# Editing an antibody against a cyanobacterial DUF4253 protein

The target is a DUF4253 domain-containing protein from Cyanobacteriota.

Target sequence (residues carry no prefix): MVQRIEEILGNTITEYTPNAIKFQGLSLATLEEIVKDGHTTTSASFNAAPSVGLFIEFGQRCQEKGLIVNFDGVAFTKTDNPDLVVDAITVIGVEDLDFVGEFVKFVWGCDELEINSQKLYAWWD

Starting antibody Fv (heavy chain H:, light chain L:, each numbered sequentially): VH: QVQLQQWGAGLLKPSETLSLTCAVYGGKFSGYYWSWIRQPPGKGLEWIGEILQGVSTNYNPSLKSRVTMSVDTSKNQFSLKVSSVTAADTAVYFCAREDWKQDRMDVWGKGTTVTVSS VL: QSVLTQPPSASGTPGQRVSISCSGSSSNIGSNTVWWYQQLPGTAPKLLIFQDDQRPSGVPDRFSGSKSGTSASLAISGLRSEDEADYYCAAWDSSLSAAVFGTGTKVTVL

All structures and changes in binding here are computed predictions, not laboratory measurements.

## Mutant 1

H:Gln102, in CDR-H3, makes no lasting contact with the target. How would you rate H:glutamine 102 to glutamate: helps, hurts, or neutral?

Result: It helps predicted binding, and this mutant becomes the incumbent, the design that further edits build on. H:Glu102 makes no lasting contact either, so the contacts do not explain the gain.

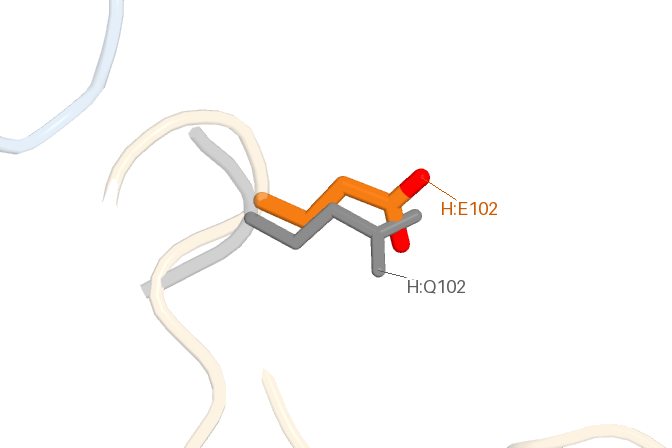
H:glutamine 102 to glutamate, with no target residue near enough to draw; close-ups show old side chains gray, new ones orange and target residues blue. Dashes in these pictures mark polar contacts in a single prediction; only those that persist from model to model count as bonds in the text.

## Mutant 2

H:Val55, in CDR-H2, rests against target Phe76 and Asp83. Could H:valine 55 to isoleucine cost the binder some of its grip?

Result: Yes, the predicted grip loosens sharply, and the incumbent stays. H:Ile55 keeps both neighbours and also reaches Val85. Added contact is no guarantee of improvement: the extra methyl group may crowd an already snug site.

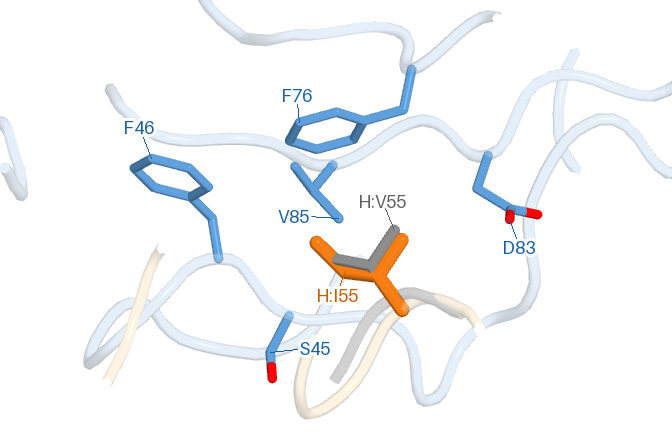
H:valine 55 to isoleucine, beside target Phe76, Asp83 and Val85.

## Mutant 3

H:Leu52, in CDR-H2, lies against target Phe46 and Phe76. Would H:leucine 52 to phenylalanine help or hurt the interaction?

Result: It hurts in the prediction, and the edit is dropped. H:Phe52 meets the same rings, while H:Trp100 gains contact with target Lys22. The contacts reveal no clear cause, though leucine's shape may fit these rings better.

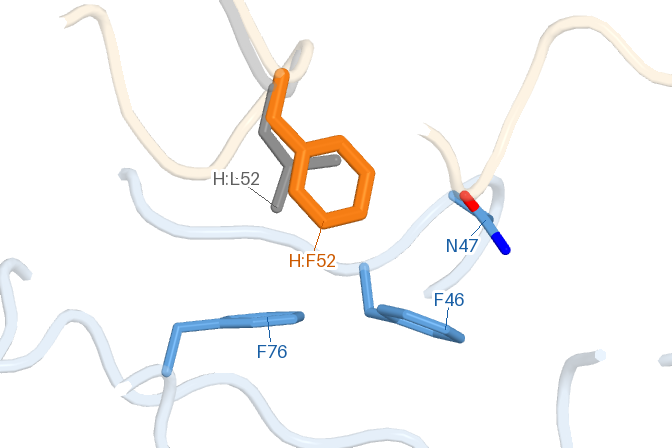
H:leucine 52 to phenylalanine, with target Phe46, Asn47 and Phe76.

## Mutant 4

Target Lys78 lies against H:Tyr33 in CDR-H1 and forms a salt bridge with H:Glu98 in CDR-H3. How would you characterise the effect of H:tyrosine 33 to aspartate plus H:glutamate 98 to glutamine?

Result: Unfavourable: predicted binding suffers greatly, and the incumbent stands. The mutant cannot be placed reliably on the target. Losing both an aromatic surface and a well-positioned charge probably dismantles the site holding Lys78, despite the new aspartate.

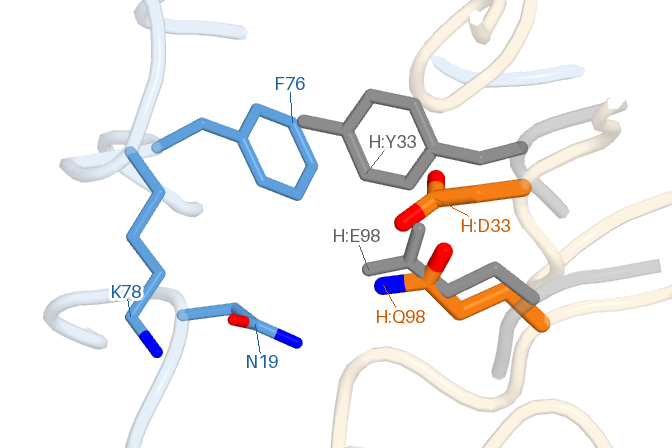
H:tyrosine 33 to aspartate and H:glutamate 98 to glutamine, with target Asn19, Phe76 and Lys78.

## Mutant 5

H:Lys28, in CDR-H1, forms a salt bridge with target Asp125 and hydrogen-bonds to its backbone. L:Trp92, in CDR-L3, presses against target Lys78 and hydrogen-bonds to that residue's backbone. How does H:lysine 28 to leucine with L:tryptophan 92 to glutamine rate: helps, hurts, or neutral?

Result: It hurts modelled binding badly, and neither edit is kept. H:Leu28 has no stable partner. L:Gln92 still meets Lys78 but lacks the hydrogen bond, while L:Ser97 settles against target Thr79. The lost polar interactions probably matter, though each edit's share is unknown.

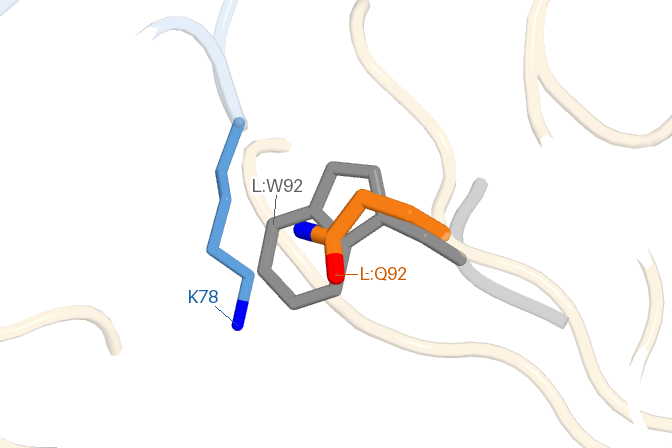
L:tryptophan 92 to glutamine, beside target Lys78.

## Mutant 6

H:Glu98 pairs with target Lys78, and L:Thr33, in CDR-L1, sits against target Pro18. Could H:glutamate 98 to tryptophan with L:threonine 33 to tyrosine weaken the binder's hold?

Result: Yes, the computed hold is far weaker, so the incumbent remains. No dependable arrangement of the complex emerges. The edits remove a charge partner for Lys78 and add bulky rings, and either change could disrupt the fit.

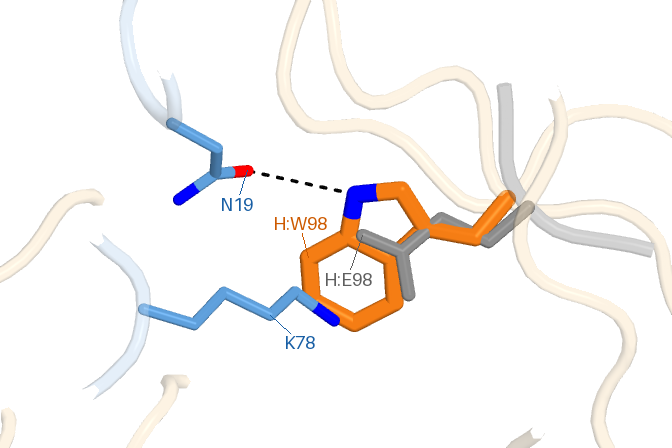
H:glutamate 98 to tryptophan, with target Asn19 and Lys78.

## Mutant 7

H:Gly31, in CDR-H1, hydrogen-bonds through its backbone to target Asn47. Would H:glycine 31 to histidine help or hurt?

Result: It hurts the predicted interaction, and glycine stays. H:His31 leans on target Asp125 in place of bonding to Asn47, and H:Lys28 loses its hydrogen bond to the Asp125 backbone. A side chain here may push the loop out of its bonding geometry.

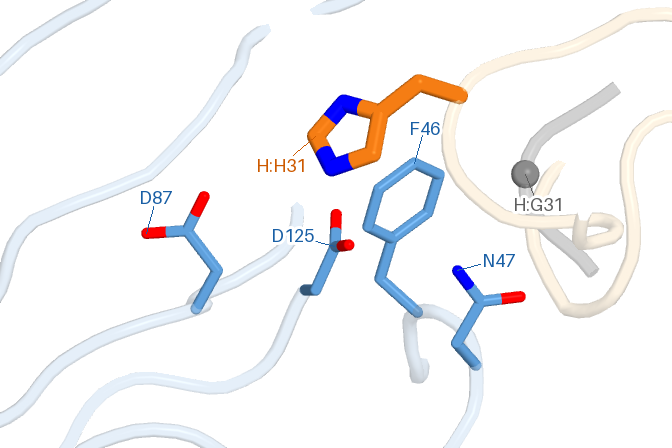
H:glycine 31 to histidine, with target Phe46, Asn47, Asp87 and Asp125.

## Mutant 8

H:Trp100, in CDR-H3, nestles among target Ala20, Phe46, Val74 and Phe76. How would you describe the effect of H:tryptophan 100 to arginine on binding?

Result: Strongly unfavourable in the prediction, leaving the incumbent in place. The binder's position becomes uncertain. This hydrophobic patch probably needs a broad nonpolar surface and offers little to compensate for burying arginine's charge.

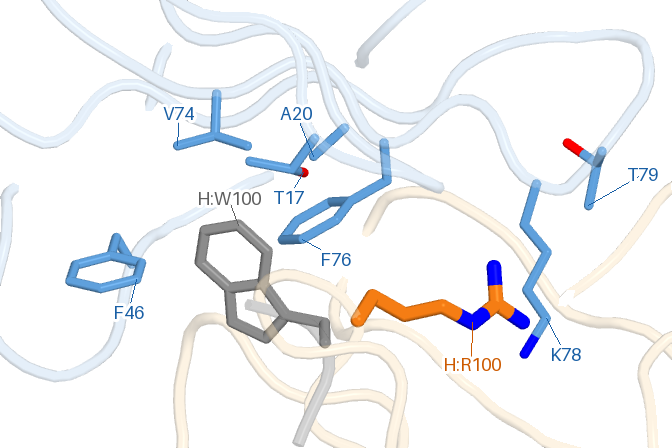
H:tryptophan 100 to arginine, among target residues including Ala20, Phe46, Val74 and Phe76.

## Mutant 9

H:Val55 touches target Phe76 and Asp83, while its CDR-H2 neighbour H:Thr57 has no regular partner. What is your rating of H:valine 55 to glutamate with H:threonine 57 to proline: helps, hurts, or neutral?

Result: The pair hurts predicted binding severely and is discarded. The modelled complex is too uncertain to read contacts from. Glutamate may be repelled by Asp83, proline may distort the loop, or both.

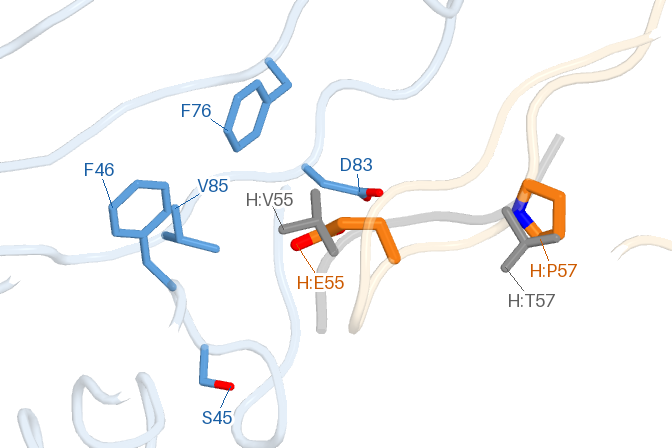
H:valine 55 to glutamate and H:threonine 57 to proline, near target Phe76, Asp83 and Val85.

## Mutant 10

L:Asn32, in CDR-L1, only grazes target Asn19. Could L:asparagine 32 to tyrosine cost the binder some grip?

Result: Yes, the modelled grip loosens, and the incumbent holds. L:Tyr32 brushes Asn19, Thr77 and Lys78, but H:Glu50, in CDR-H2, no longer fits closely against Lys78. The larger ring may disturb that lysine's surroundings without adding a firm contact.

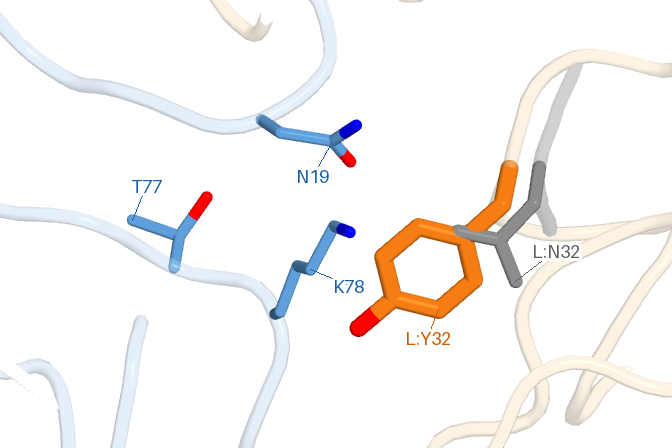
L:asparagine 32 to tyrosine, with target Asn19, Thr77 and Lys78.

## Mutant 11

L:Asn32 skims target Asn19, and L:Trp92 holds target Lys78 by packing and a hydrogen bond. Would L:asparagine 32 to leucine with L:tryptophan 92 to proline help or hurt?

Result: They hurt the computed interaction greatly, and both are dropped. L:Leu32 only brushes Pro18 and Asn19, and L:Pro92 only brushes Asn19 and Lys78. H:Glu50 again loses its close fit against Lys78. Proline has neither tryptophan's broad face nor its hydrogen-bond donor, a plausible cause, though the leucine may contribute.

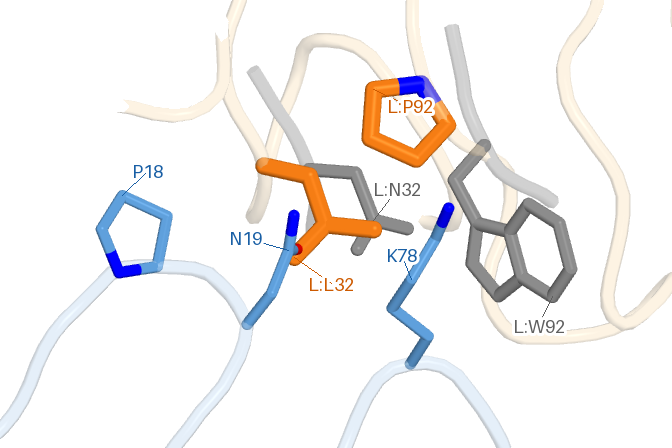
L:asparagine 32 to leucine and L:tryptophan 92 to proline, with target Pro18, Asn19 and Lys78.

## Mutant 12

In CDR-L3, L:Ser97 lightly touches target Thr79, and L:Ala99 makes no persistent contact. How would you characterise L:serine 97 to isoleucine with L:alanine 99 to leucine?

Result: Favourable: predicted binding improves, and this mutant becomes the incumbent. L:Ile97 now rests against Thr79, while L:Leu99 still has no regular partner. Isoleucine's larger nonpolar surface may suit threonine's methyl group, but an indirect benefit from the leucine cannot be excluded.

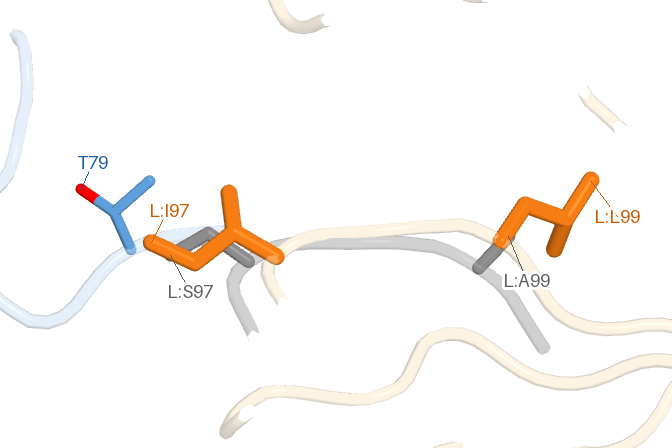
L:serine 97 to isoleucine and L:alanine 99 to leucine, with target Thr79.

## Mutant 13

H:Lys101, in CDR-H3, forms a salt bridge with target Asp125, and L:Gln51, in CDR-L2, just reaches target Pro18. How would you rate H:lysine 101 to glutamate with L:glutamine 51 to leucine: helps, hurts, or neutral?

Result: It helps predicted binding, and both edits enter the incumbent. H:Glu101 lies along target Lys22 and forms a salt bridge with it, while L:Leu51 fits against Pro18. The new charge pairing and the nonpolar contact with proline's ring could each contribute.

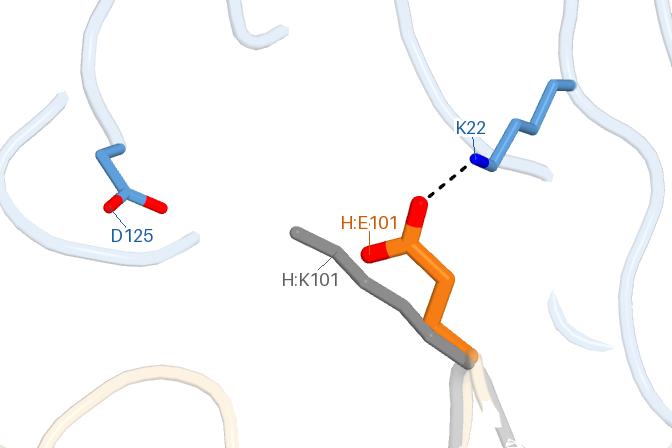
H:lysine 101 to glutamate, with target Lys22 and Asp125.

## Mutant 14

H:Leu52 contacts target Phe46 and Phe76, and H:Glu101 pairs with target Lys22. Could H:leucine 52 to isoleucine with H:glutamate 101 to lysine loosen the binder's grip?

Result: Yes, the predicted grip loosens, and the incumbent is unchanged. H:Ile52 keeps Phe76 but loses Phe46. H:Lys101 gives up Lys22 and only grazes target Thr17 and Asp125. Packing is also lost between H:Lys28 and Asp125, and between L:Ile97 and target Thr79. Altered branching, the broken salt bridge or both may shift how the binder sits.

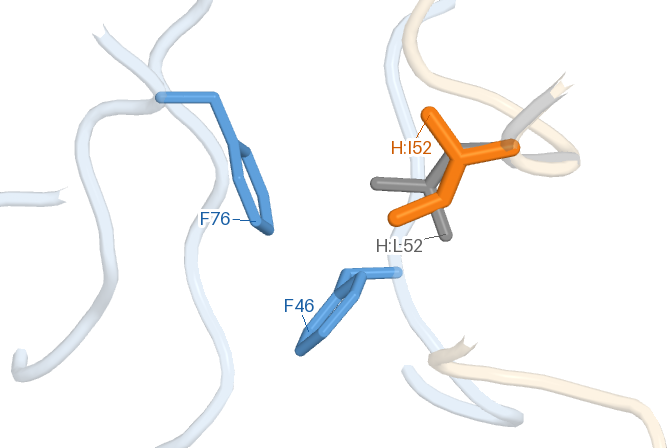
H:leucine 52 to isoleucine, beside target Phe46 and Phe76.

## Mutant 15

H:Gln53, in CDR-H2, skims target Ser45, while H:Trp100 lies against target Ala20, Lys22, Phe46, Val74 and Phe76. Would H:glutamine 53 to histidine with H:tryptophan 100 to isoleucine help or hurt?

Result: They hurt modelled binding severely and are not kept. H:His53 still skims Ser45, and H:Ile100 meets only Asn19 and Phe76. H:Leu52, L:Thr33 and L:Ile97 lose their packing with target Phe46, Pro18 and Thr79, respectively. Isoleucine is hydrophobic but probably too small to cover the patch, although the histidine's effect is not separated out.

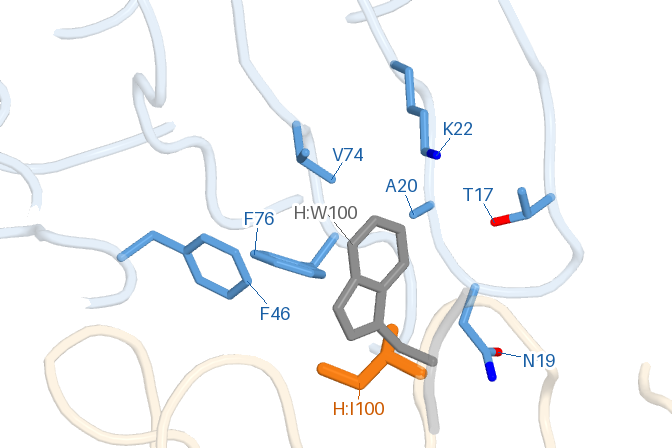
H:tryptophan 100 to isoleucine, among target residues including Asn19, Ala20, Lys22, Phe46, Val74 and Phe76.

## The final design

Mutant 13 is the best overall, with predicted binding far better than the starting antibody's. It carries H:glutamine 102 to glutamate, L:serine 97 to isoleucine, L:alanine 99 to leucine, H:lysine 101 to glutamate and L:glutamine 51 to leucine.

Final sequence: VH: QVQLQQWGAGLLKPSETLSLTCAVYGGKFSGYYWSWIRQPPGKGLEWIGEILQGVSTNYNPSLKSRVTMSVDTSKNQFSLKVSSVTAADTAVYFCAREDWEEDRMDVWGKGTTVTVSS VL: QSVLTQPPSASGTPGQRVSISCSGSSSNIGSNTVWWYQQLPGTAPKLLIFLDDQRPSGVPDRFSGSKSGTSASLAISGLRSEDEADYYCAAWDSSLIALVFGTGTKVTVL

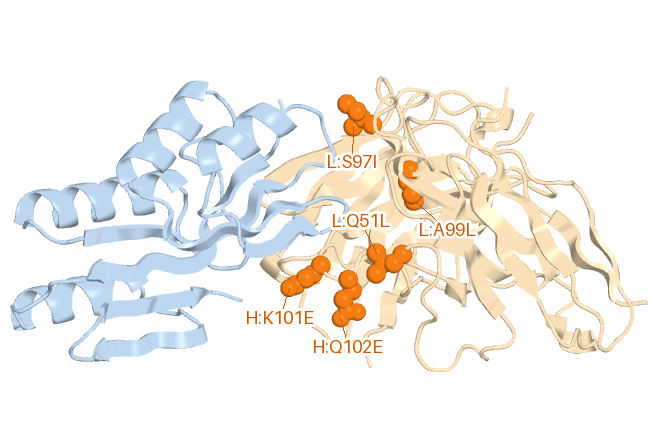
The final complex, with the target pale blue, the binder pale orange and side chains that differ from the start as orange spheres.

## What this target wants from a binder

The predictions favour a large aromatic side chain, H:Trp100, on the hydrophobic patch of target Ala20, Phe46, Val74 and Phe76. Beside it they favour the aliphatic H:Leu52 and H:Val55, where even modest enlargement fares worse.

They also favour enclosing target Lys78 with acids, H:Glu50 and H:Glu98, and aromatics, H:Tyr33 and L:Trp92, though the support comes from modelled contacts and paired edits. Elsewhere, H:Lys28 pairs with target Asp125, and the backbones of H:Gly31 and H:Gly54 hydrogen-bond to target Asn47 and Ser45, respectively.

Predicted gains come around this core. Paired edits supply an acid, H:Glu101, for target Lys22, and the nonpolar L:Leu51 and L:Ile97 for target Pro18 and Thr79. H:Glu102 is favoured without any lasting contact.

The predictions argue against putting charge on the hydrophobic patch, stripping Lys78 of its partners, or placing bulky rings at H:Gly31 and L:Asn32.